Engineer: The target is an EthD domain-containing protein from Alphaproteobacteria: MFKAVCLLKRRPGMSFEEFVEYYETNHRKLGEKWLNGPTRYVRRYLHPVNNPVSGETPELDYDVLTEMWFETREAFDVAMAALSRPEAAQEILEDEVKLFDRSKISLCWIEERESDLR

The starting nanobody, numbered sequentially, is: QVQLVESGGGLVQAGGSLRLSCAASGSLVDAANRGWYRQAPGKQRELVAAINENGSTNYADSVKGRFTISRDNAKNTVYLQMNSLKPGDTAVYYCNLKLMTTLADADYWGQGTQVTVSS

Predicted complex (target, then binder):
């Protein structure tokens, strides 16, 4: 299983509620349209909690972790190549400028170390 | 859906100057990174200069201090000012427009304009 995650922040001037609404009603559908062959496509919205030391609830650097899982690295590479087609990139970019702070986009893949909890 | 038209190439003597232009048409061109690449016969296409949507620039080492990239967003046009031209700058120059998404980049290319620097 190959697991990629995007770390994303809403654009300036957008509320968290507006961000979730737009992502789930518009941008999610573009992901489903253009993303070829994921086994999971998940938006994990982050809700900060009060810091017990400072007494404040922090502003997080990201609002959402968007996970895309693929059976293999090769399946992920095929999916990224499909997204590099001009028609896909143009439609996705049109929506990204409405939704994300593009200066804060990060993409990584996940290396997992799992404990045996018997 | 994005189209690029280069102009301004030609024949120039070594030490001379040329200014290349690349007009873009289509949506989202102002949110894109723009660049100039060149390809001499028998060589691979190489980056010459790039300018991103926030105006930051990047240059190949071989052209630093001699070439300047700039953009005019009102005209959707990028320029390459080429000064102190050398015979080694002879190539077909291609403008590039790169649509950058969270996950992937898509490139658009112009048809190319010939620059020939005579000694």
């Amino acid at each position: 299983m190959f697991k990629a995650v995007c770390l994303l922040k809403r654009r300036p001037g957008m509320s968290f509620e507006e961000f979730v609404e737009y992502y789930e009603t518009n941008h999610r559908k573009l992901g489903e349209k253009w993303l070829n062959g994921p086994t999971r496509y998940v938006r994990r919205y982050l809700h900060p909690v009060n810091n017990p030391v400072s007494g404040e609830t922090p502003e997080l650097d990201y609002d959402v972790l968007t996970e895309m899982w693929f059976e293999t690295r090769e399946a992920f590479d095929v999916a990224m190549a499909a997204l590099s087609r001009p028609e896909a990139a143009q439609e996705i970019l049109e929506d990204e400028v409405k939704l994300f702070d593009r200066s804060k986009i990060s993409l990584c893949w996940i290396e997992e170390r799992e404990s045996d909890l018997r | 859906q994005v189209q690029l038209v280069e102009s301004g190439g030609g024949l120039v003597q070594a030490g001379g100057s040329l200014r290349l232009s690349c007009a873009a048409s289509g949506s989202l061109v102002d949110a894109a990174n723009r660049g100039w690449y060149r390809q001499a016969p028998g060589k691979q296409r190489e980056l010459v200069a790039a300018i991103n949507e926030n105006g930051s620039t990047n240059y190949a080492d071989s052209v630093k201090g001699r070439f300047t990239i700039s953009r005019d967003n009102a005209k959707n046009t990028v320029y390459l000012q080429m000064n102190s031209l050398k015979p080694g700058d002879t190539a077909v120059y291609y403008c590039n427009l790169k649509l950058m998404t969270t996950l992937a980049d898509a490139d658009y290319w112009g048809q190319g304009t010939q620059v020939t620097v005579s000694s």

Analyst: All structures and binding effects here are predicted by computation, not measured.

Engineer: The first round is L103A/Y108A, both in CDR3. What happens?

Analyst: The pair is predicted to weaken binding. Binder L103 sits against target C6, M68, M80, L83 and L107, and binder Y108 against target P86. With alanines, the model cannot place the nanobody reliably. Lost hydrophobic contact is a likely cause, though either change could be responsible.

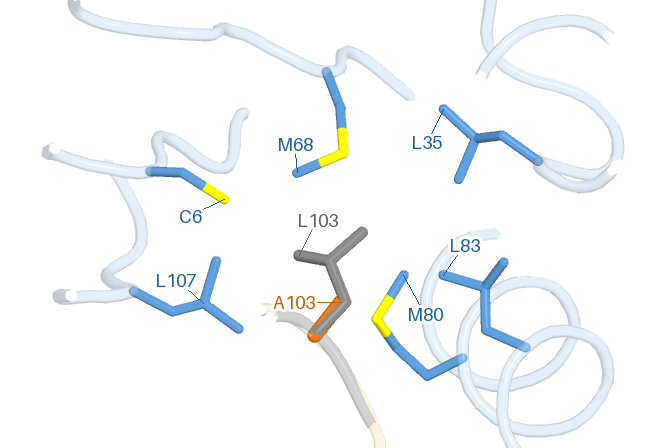
Binder L103A near target C6, M68, M80, L83 and L107, with the old side chain gray, the new one orange and target residues blue. Throughout, dashed lines are the polar contacts of just the one model drawn; the text follows the consensus of the predictions, so the two can differ.

Engineer: What about L103N alone?

Analyst: It ranks worse, again with an uncertain binding position. Asparagine is near leucine in size but polar, which suggests that this greasy pocket needs a nonpolar occupant.

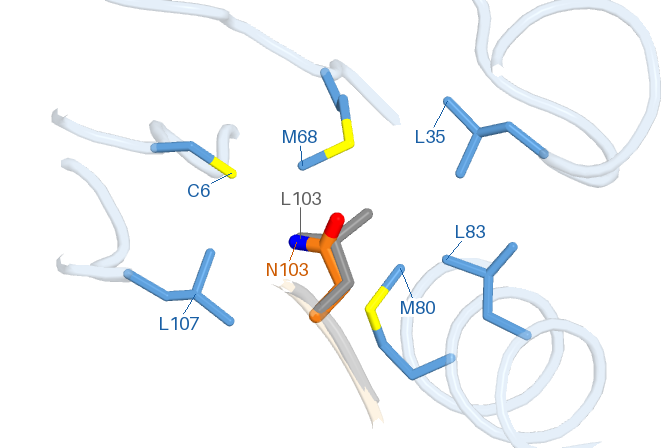
Binder L103N near target C6, M68, M80, L83 and L107.

Engineer: How does N54F/T102S fare?

Analyst: Predicted affinity rises, and this becomes the template, the design that further changes build on. In CDR2, N54 has no consistent partner, whereas F54 lies against target R102 and S103. In CDR3, serine keeps threonine's backbone and side-chain hydrogen bonds to target E96 and its contact with I105, but loses C6. Binder A31 also reaches target L93. The added aromatic surface may help, but the two changes cannot be separated.

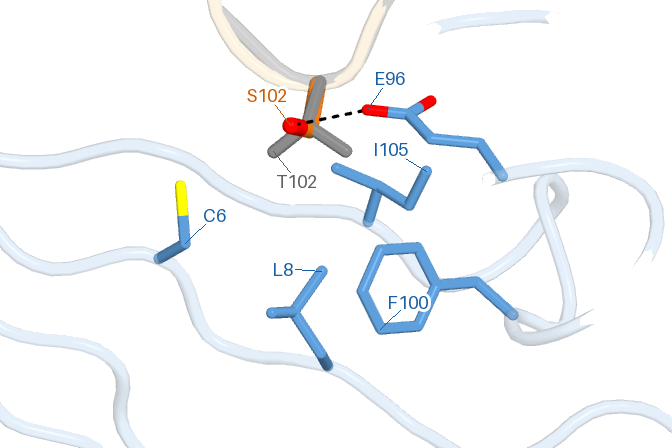
Binder T102S near target C6, E96 and I105.

Engineer: And F54W/Y108D?

Analyst: It ranks far worse, with no dependable placement. The template's F54 meets target R102 and S103, while its Y108 touches target P86 and hydrogen-bonds to Q90. Tryptophan may be too bulky, or aspartate a poor substitute for a ring against proline, or both.

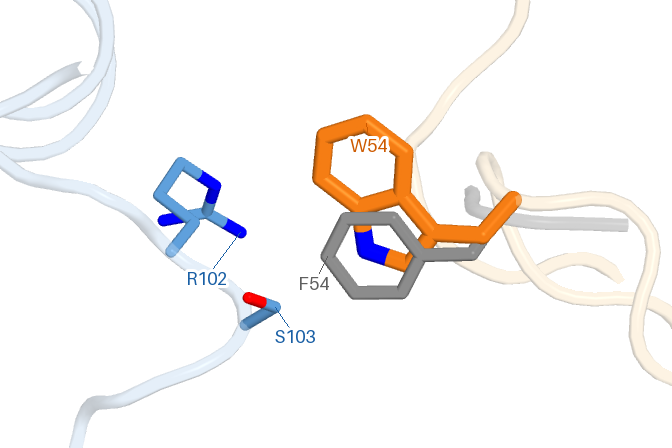
Binder F54W near target R102 and S103, with the variant laid onto the earlier design's pose.

Engineer: What does S102R do?

Analyst: The nanobody is less likely to bind, by the model. Arginine keeps the backbone bond to target E96 and the I105 contact, forms a salt bridge with E96, hydrogen-bonds to H27, and reaches C6, L8 and F100. Despite these additions, burying a long, charged side chain may cost more than it returns.

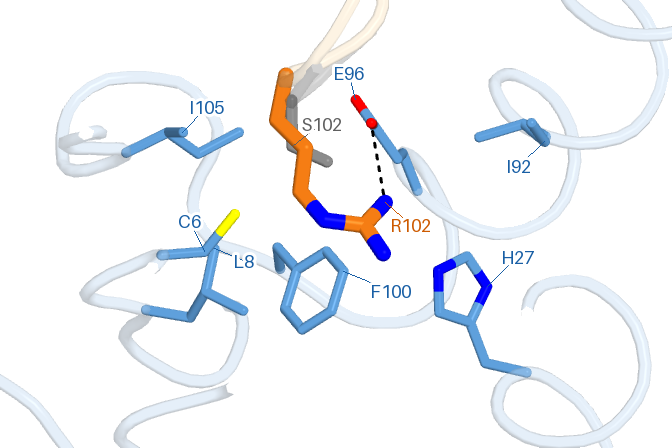
Binder S102R near target C6, L8, H27, E96, F100 and I105.

Engineer: How about A31L/A106P?

Analyst: Predicted affinity falls. In CDR1, leucine touches only target L93, as alanine does. In CDR3, proline settles against target S84 and A89, which alanine merely grazes. However, binder D105 loses its backbone hydrogen bond to target S84, and binder L99 loses target Q90. Proline's rigidity may distort the loop, though its effect is not isolated.

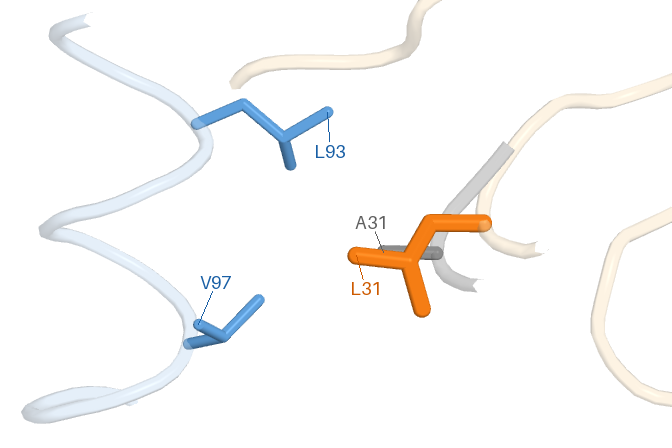
Binder A31L near target L93 and V97.

Engineer: What comes of L103M?

Analyst: It ranks about the same, so the template keeps leucine. Methionine meets the same target residues, C6, M68, M80, L83 and L107, consistent with a pocket that accepts either of these similarly sized hydrophobic side chains.

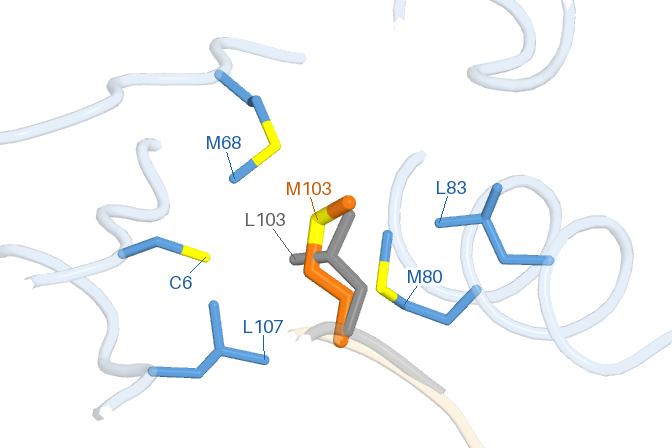
Binder L103M near target C6, M68, M80, L83 and L107.

Engineer: And Y108F?

Analyst: Predicted binding is essentially unchanged, and tyrosine stays. Phenylalanine keeps the ring against target P86 but lacks the hydrogen bond to Q90, so that bond appears dispensable.

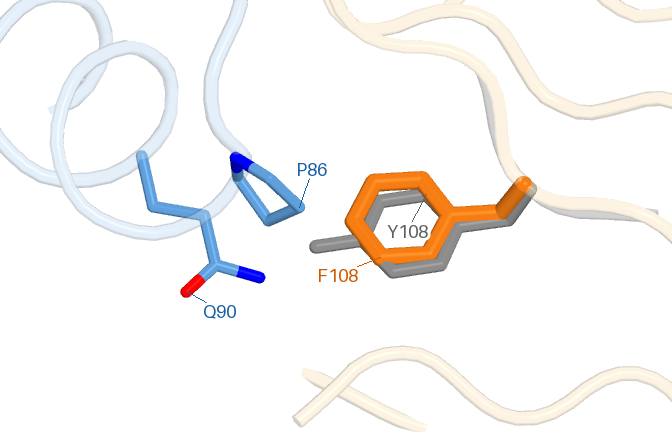
Binder Y108F near target P86 and Q90.

Engineer: Next is E53Q/L99W, in CDR2 and CDR3.

Analyst: This is expected to be a much weaker binder. Glutamine reduces the salt bridge with target R102 to a hydrogen bond, and tryptophan touches only target Q90 and L93, like leucine. Binder A31 gains a backbone bond to target R102, but binder L103 loses target L107. The missing charge, the extra bulk or both could account for it.

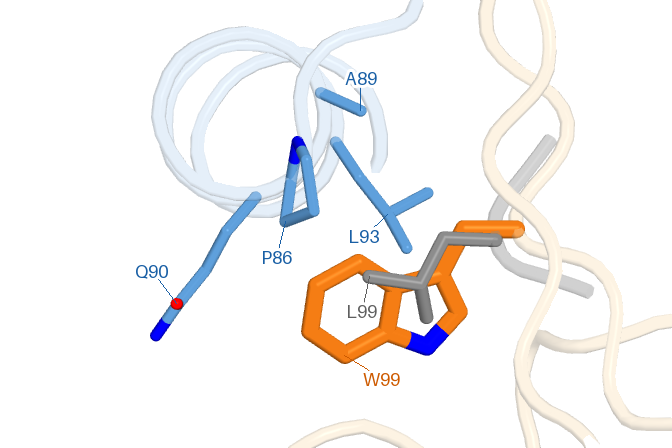
Binder L99W near target P86, A89, Q90 and L93.

Engineer: What is the effect of A31Y?

Analyst: It is predicted to strengthen binding and joins the template. Alanine reaches only target L93, while tyrosine spans L93 and V97. The ring probably helps by covering more of the helix's hydrophobic face, an extension leucine does not achieve.

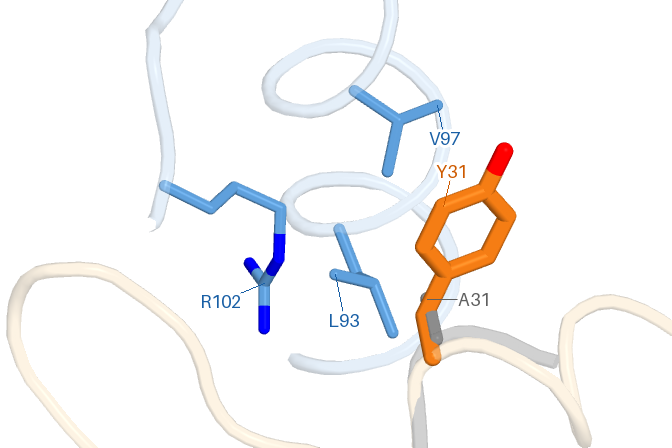
Binder A31Y near target L93, V97 and R102.

Engineer: And M100Y, in CDR3?

Analyst: The design ranks worse. Both residues hydrogen-bond to target R102 through the backbone, so the contacts do not explain the drop.

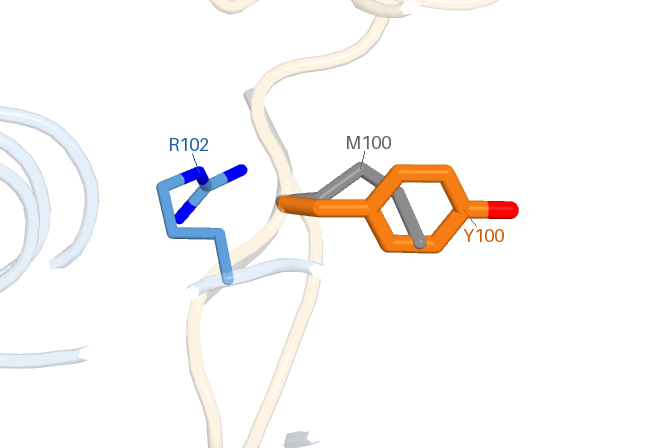
Binder M100Y near target R102.

Engineer: How does Y31F/L103M compare?

Analyst: Predicted affinity holds about level, and the template stands. Phenylalanine keeps target V97 but loses L93, while methionine trades target L107 for M80. Unless the changes offset each other, the tyrosine hydroxyl seems to matter little.

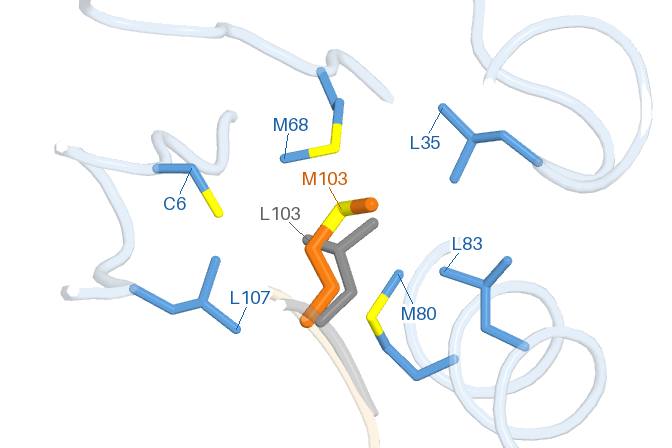
Binder L103M near target C6, M68, M80, L83 and L107.

Engineer: What about L28G, in CDR1?

Analyst: It is predicted to weaken binding. Leucine rests on target L93 and E94, whereas glycine only brushes L93. Binder S27 also switches its hydrogen bond from target Q90 to E94. Removing the side chain probably uncovers the helix and loosens the loop.

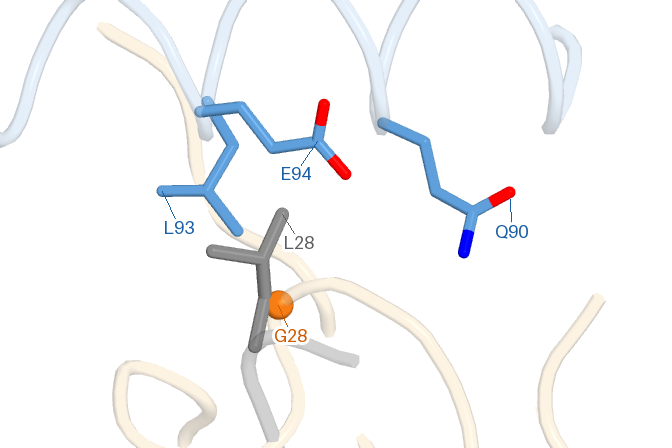
Binder L28G near target Q90, L93 and E94.

Engineer: And M100E/T101Q?

Analyst: Predicted affinity falls sharply. Glutamate retains the backbone bond to target R102 without forming a salt bridge. Threonine nestles among target A89, I92 and L93, but glutamine keeps only I92. Binder S102 loses target I105, while binder L103 gains target M80. A longer polar side chain may fit that helical patch poorly, though the glutamate could also contribute.

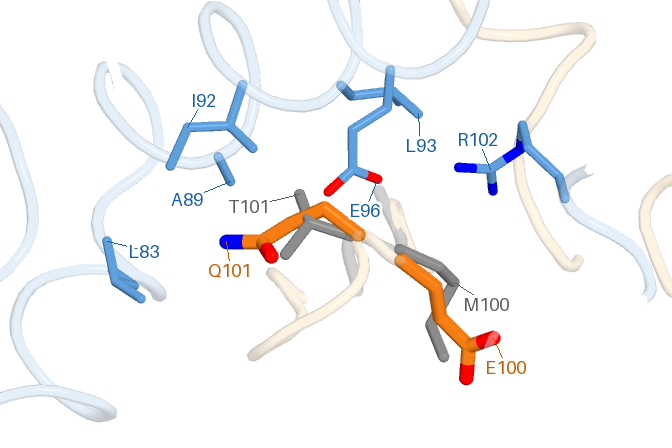
Binder M100E/T101Q near target A89, I92, L93, E96 and R102.

Engineer: What does T101I/S102T give?

Analyst: An expected weaker binder. Isoleucine adds target E96 to A89, I92 and L93. Threonine at binder position 102 regains target C6 and keeps both bonds to E96, and binder L103 picks up target M80. These gains do not explain the result, although two enlarged neighbors might crowd the site.

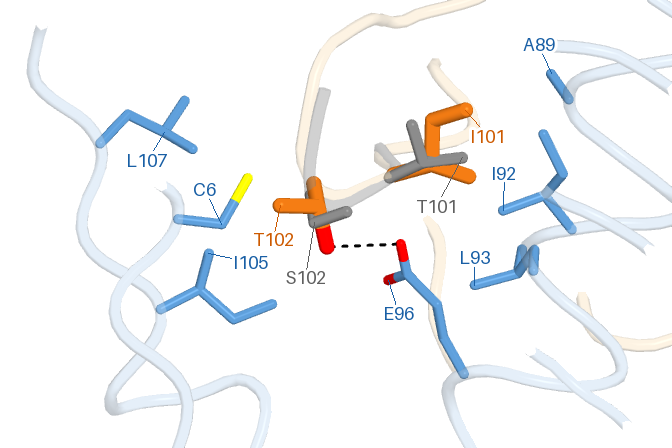
Binder T101I/S102T near target C6, A89, I92, L93, E96 and I105.

Engineer: How does M100G fare?

Analyst: It is more likely to bind, by the model, and is carried forward. The backbone bond to target R102 survives, and binder E53 now lies against that arginine as well as pairing with its charge. Removing the side chain may make room or let the loop adopt a better shape.

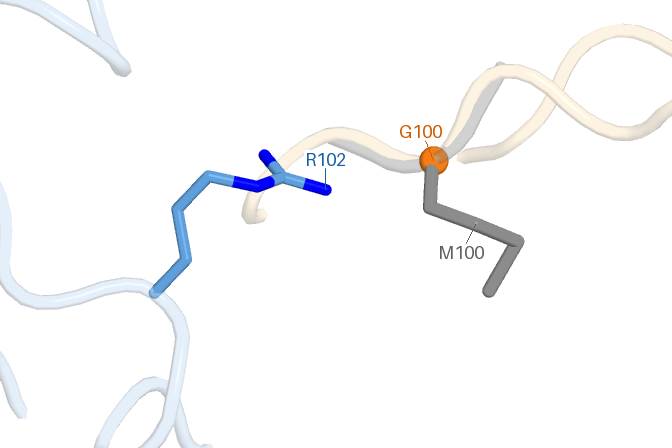
Binder M100G near target R102.

Engineer: And D105S, in CDR3?

Analyst: It ranks better and enters the template. Both residues make the same backbone hydrogen bond to target S84, so the contacts offer no reason. Shedding a negative charge beside a target with many acidic residues is one possibility.

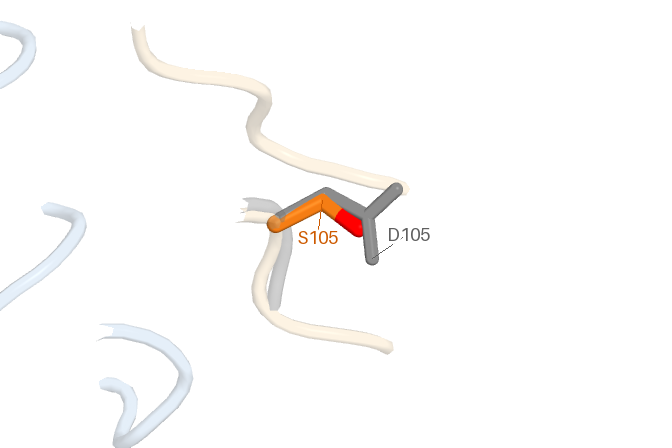
Binder D105S, with no target residue close enough to be drawn.

Engineer: What happens with G100L?

Analyst: Predicted affinity falls, although the backbone bond to target R102 persists. With methionine and tyrosine also less favorable than glycine, a large side chain here seems to be a burden.

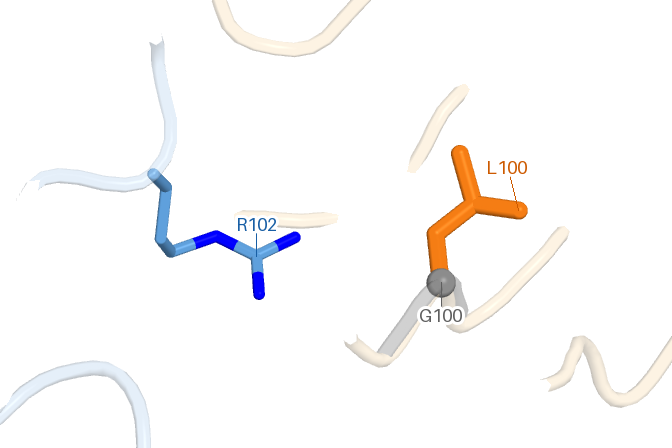
Binder G100L near target R102.

Engineer: And T101I by itself?

Analyst: It is predicted to weaken binding. Isoleucine again adds target E96 to A89, I92 and L93, but binder E53 loses its close packing with target R102, and binder S102 loses target I105. Like glutamine, isoleucine is larger than threonine and may push neighboring residues out of place.

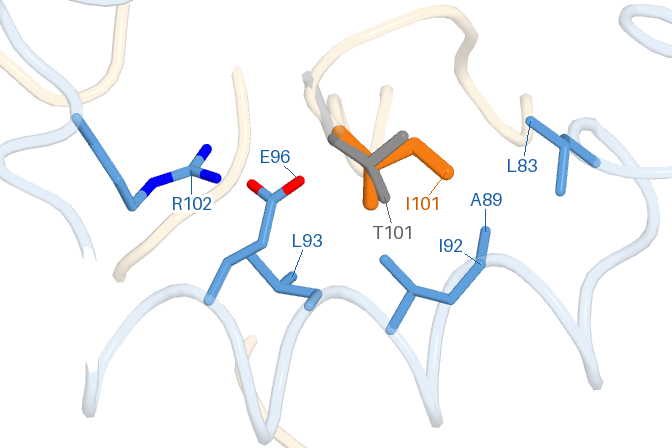
Binder T101I near target A89, I92, L93, E96 and R102.

Engineer: Which design is best overall?

Analyst: The one carrying A31Y/N54F/M100G/T102S/D105S, which ranks far better than the start and has a confidently predicted interface.

Its sequence is: QVQLVESGGGLVQAGGSLRLSCAASGSLVDYANRGWYRQAPGKQRELVAAINEFGSTNYADSVKGRFTISRDNAKNTVYLQMNSLKPGDTAVYYCNLKLGTSLASADYWGQGTQVTVSS

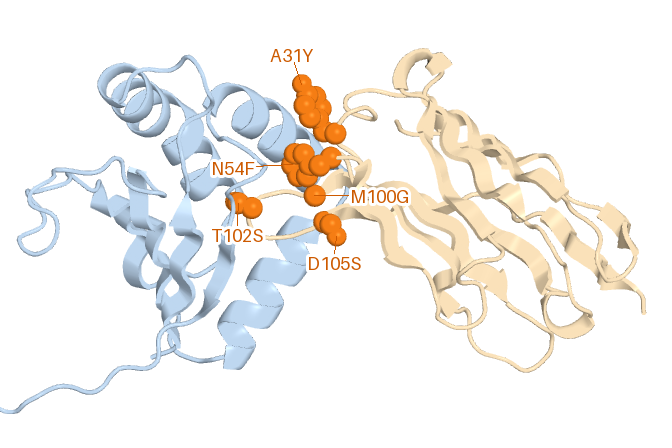
The whole final complex, with the target pale blue, the binder pale orange and side chains that differ from the start as orange spheres.

Engineer: What does this target want from a binder?

Analyst: In CDR3, the predictions favor leucine or methionine at binder position 103, filling the pocket of target C6, M68 and L83. They favor small neighbors: glycine at 100, bonding to target R102; threonine at 101, against target A89, I92 and L93; and serine at 102, bonding to target E96. Serine is preferred to aspartate at binder position 105, and either aromatic ring tried at 108 suits target P86.

In CDR1, leucine at 28 and an aromatic at 31 cover the target helix around L93 and V97. In CDR2, E53 and F54 engage target R102, although their individual value is untested.

On the binder, the predictions disfavor asparagine at 103, glycine at 28, arginine at 102 and extra bulk at 100 or 101. Tryptophan at 54 or 99, proline at 106 and alanine or aspartate at 108 are suspect, but appear only in paired changes. Fit seems to matter more than simply touching more of the target.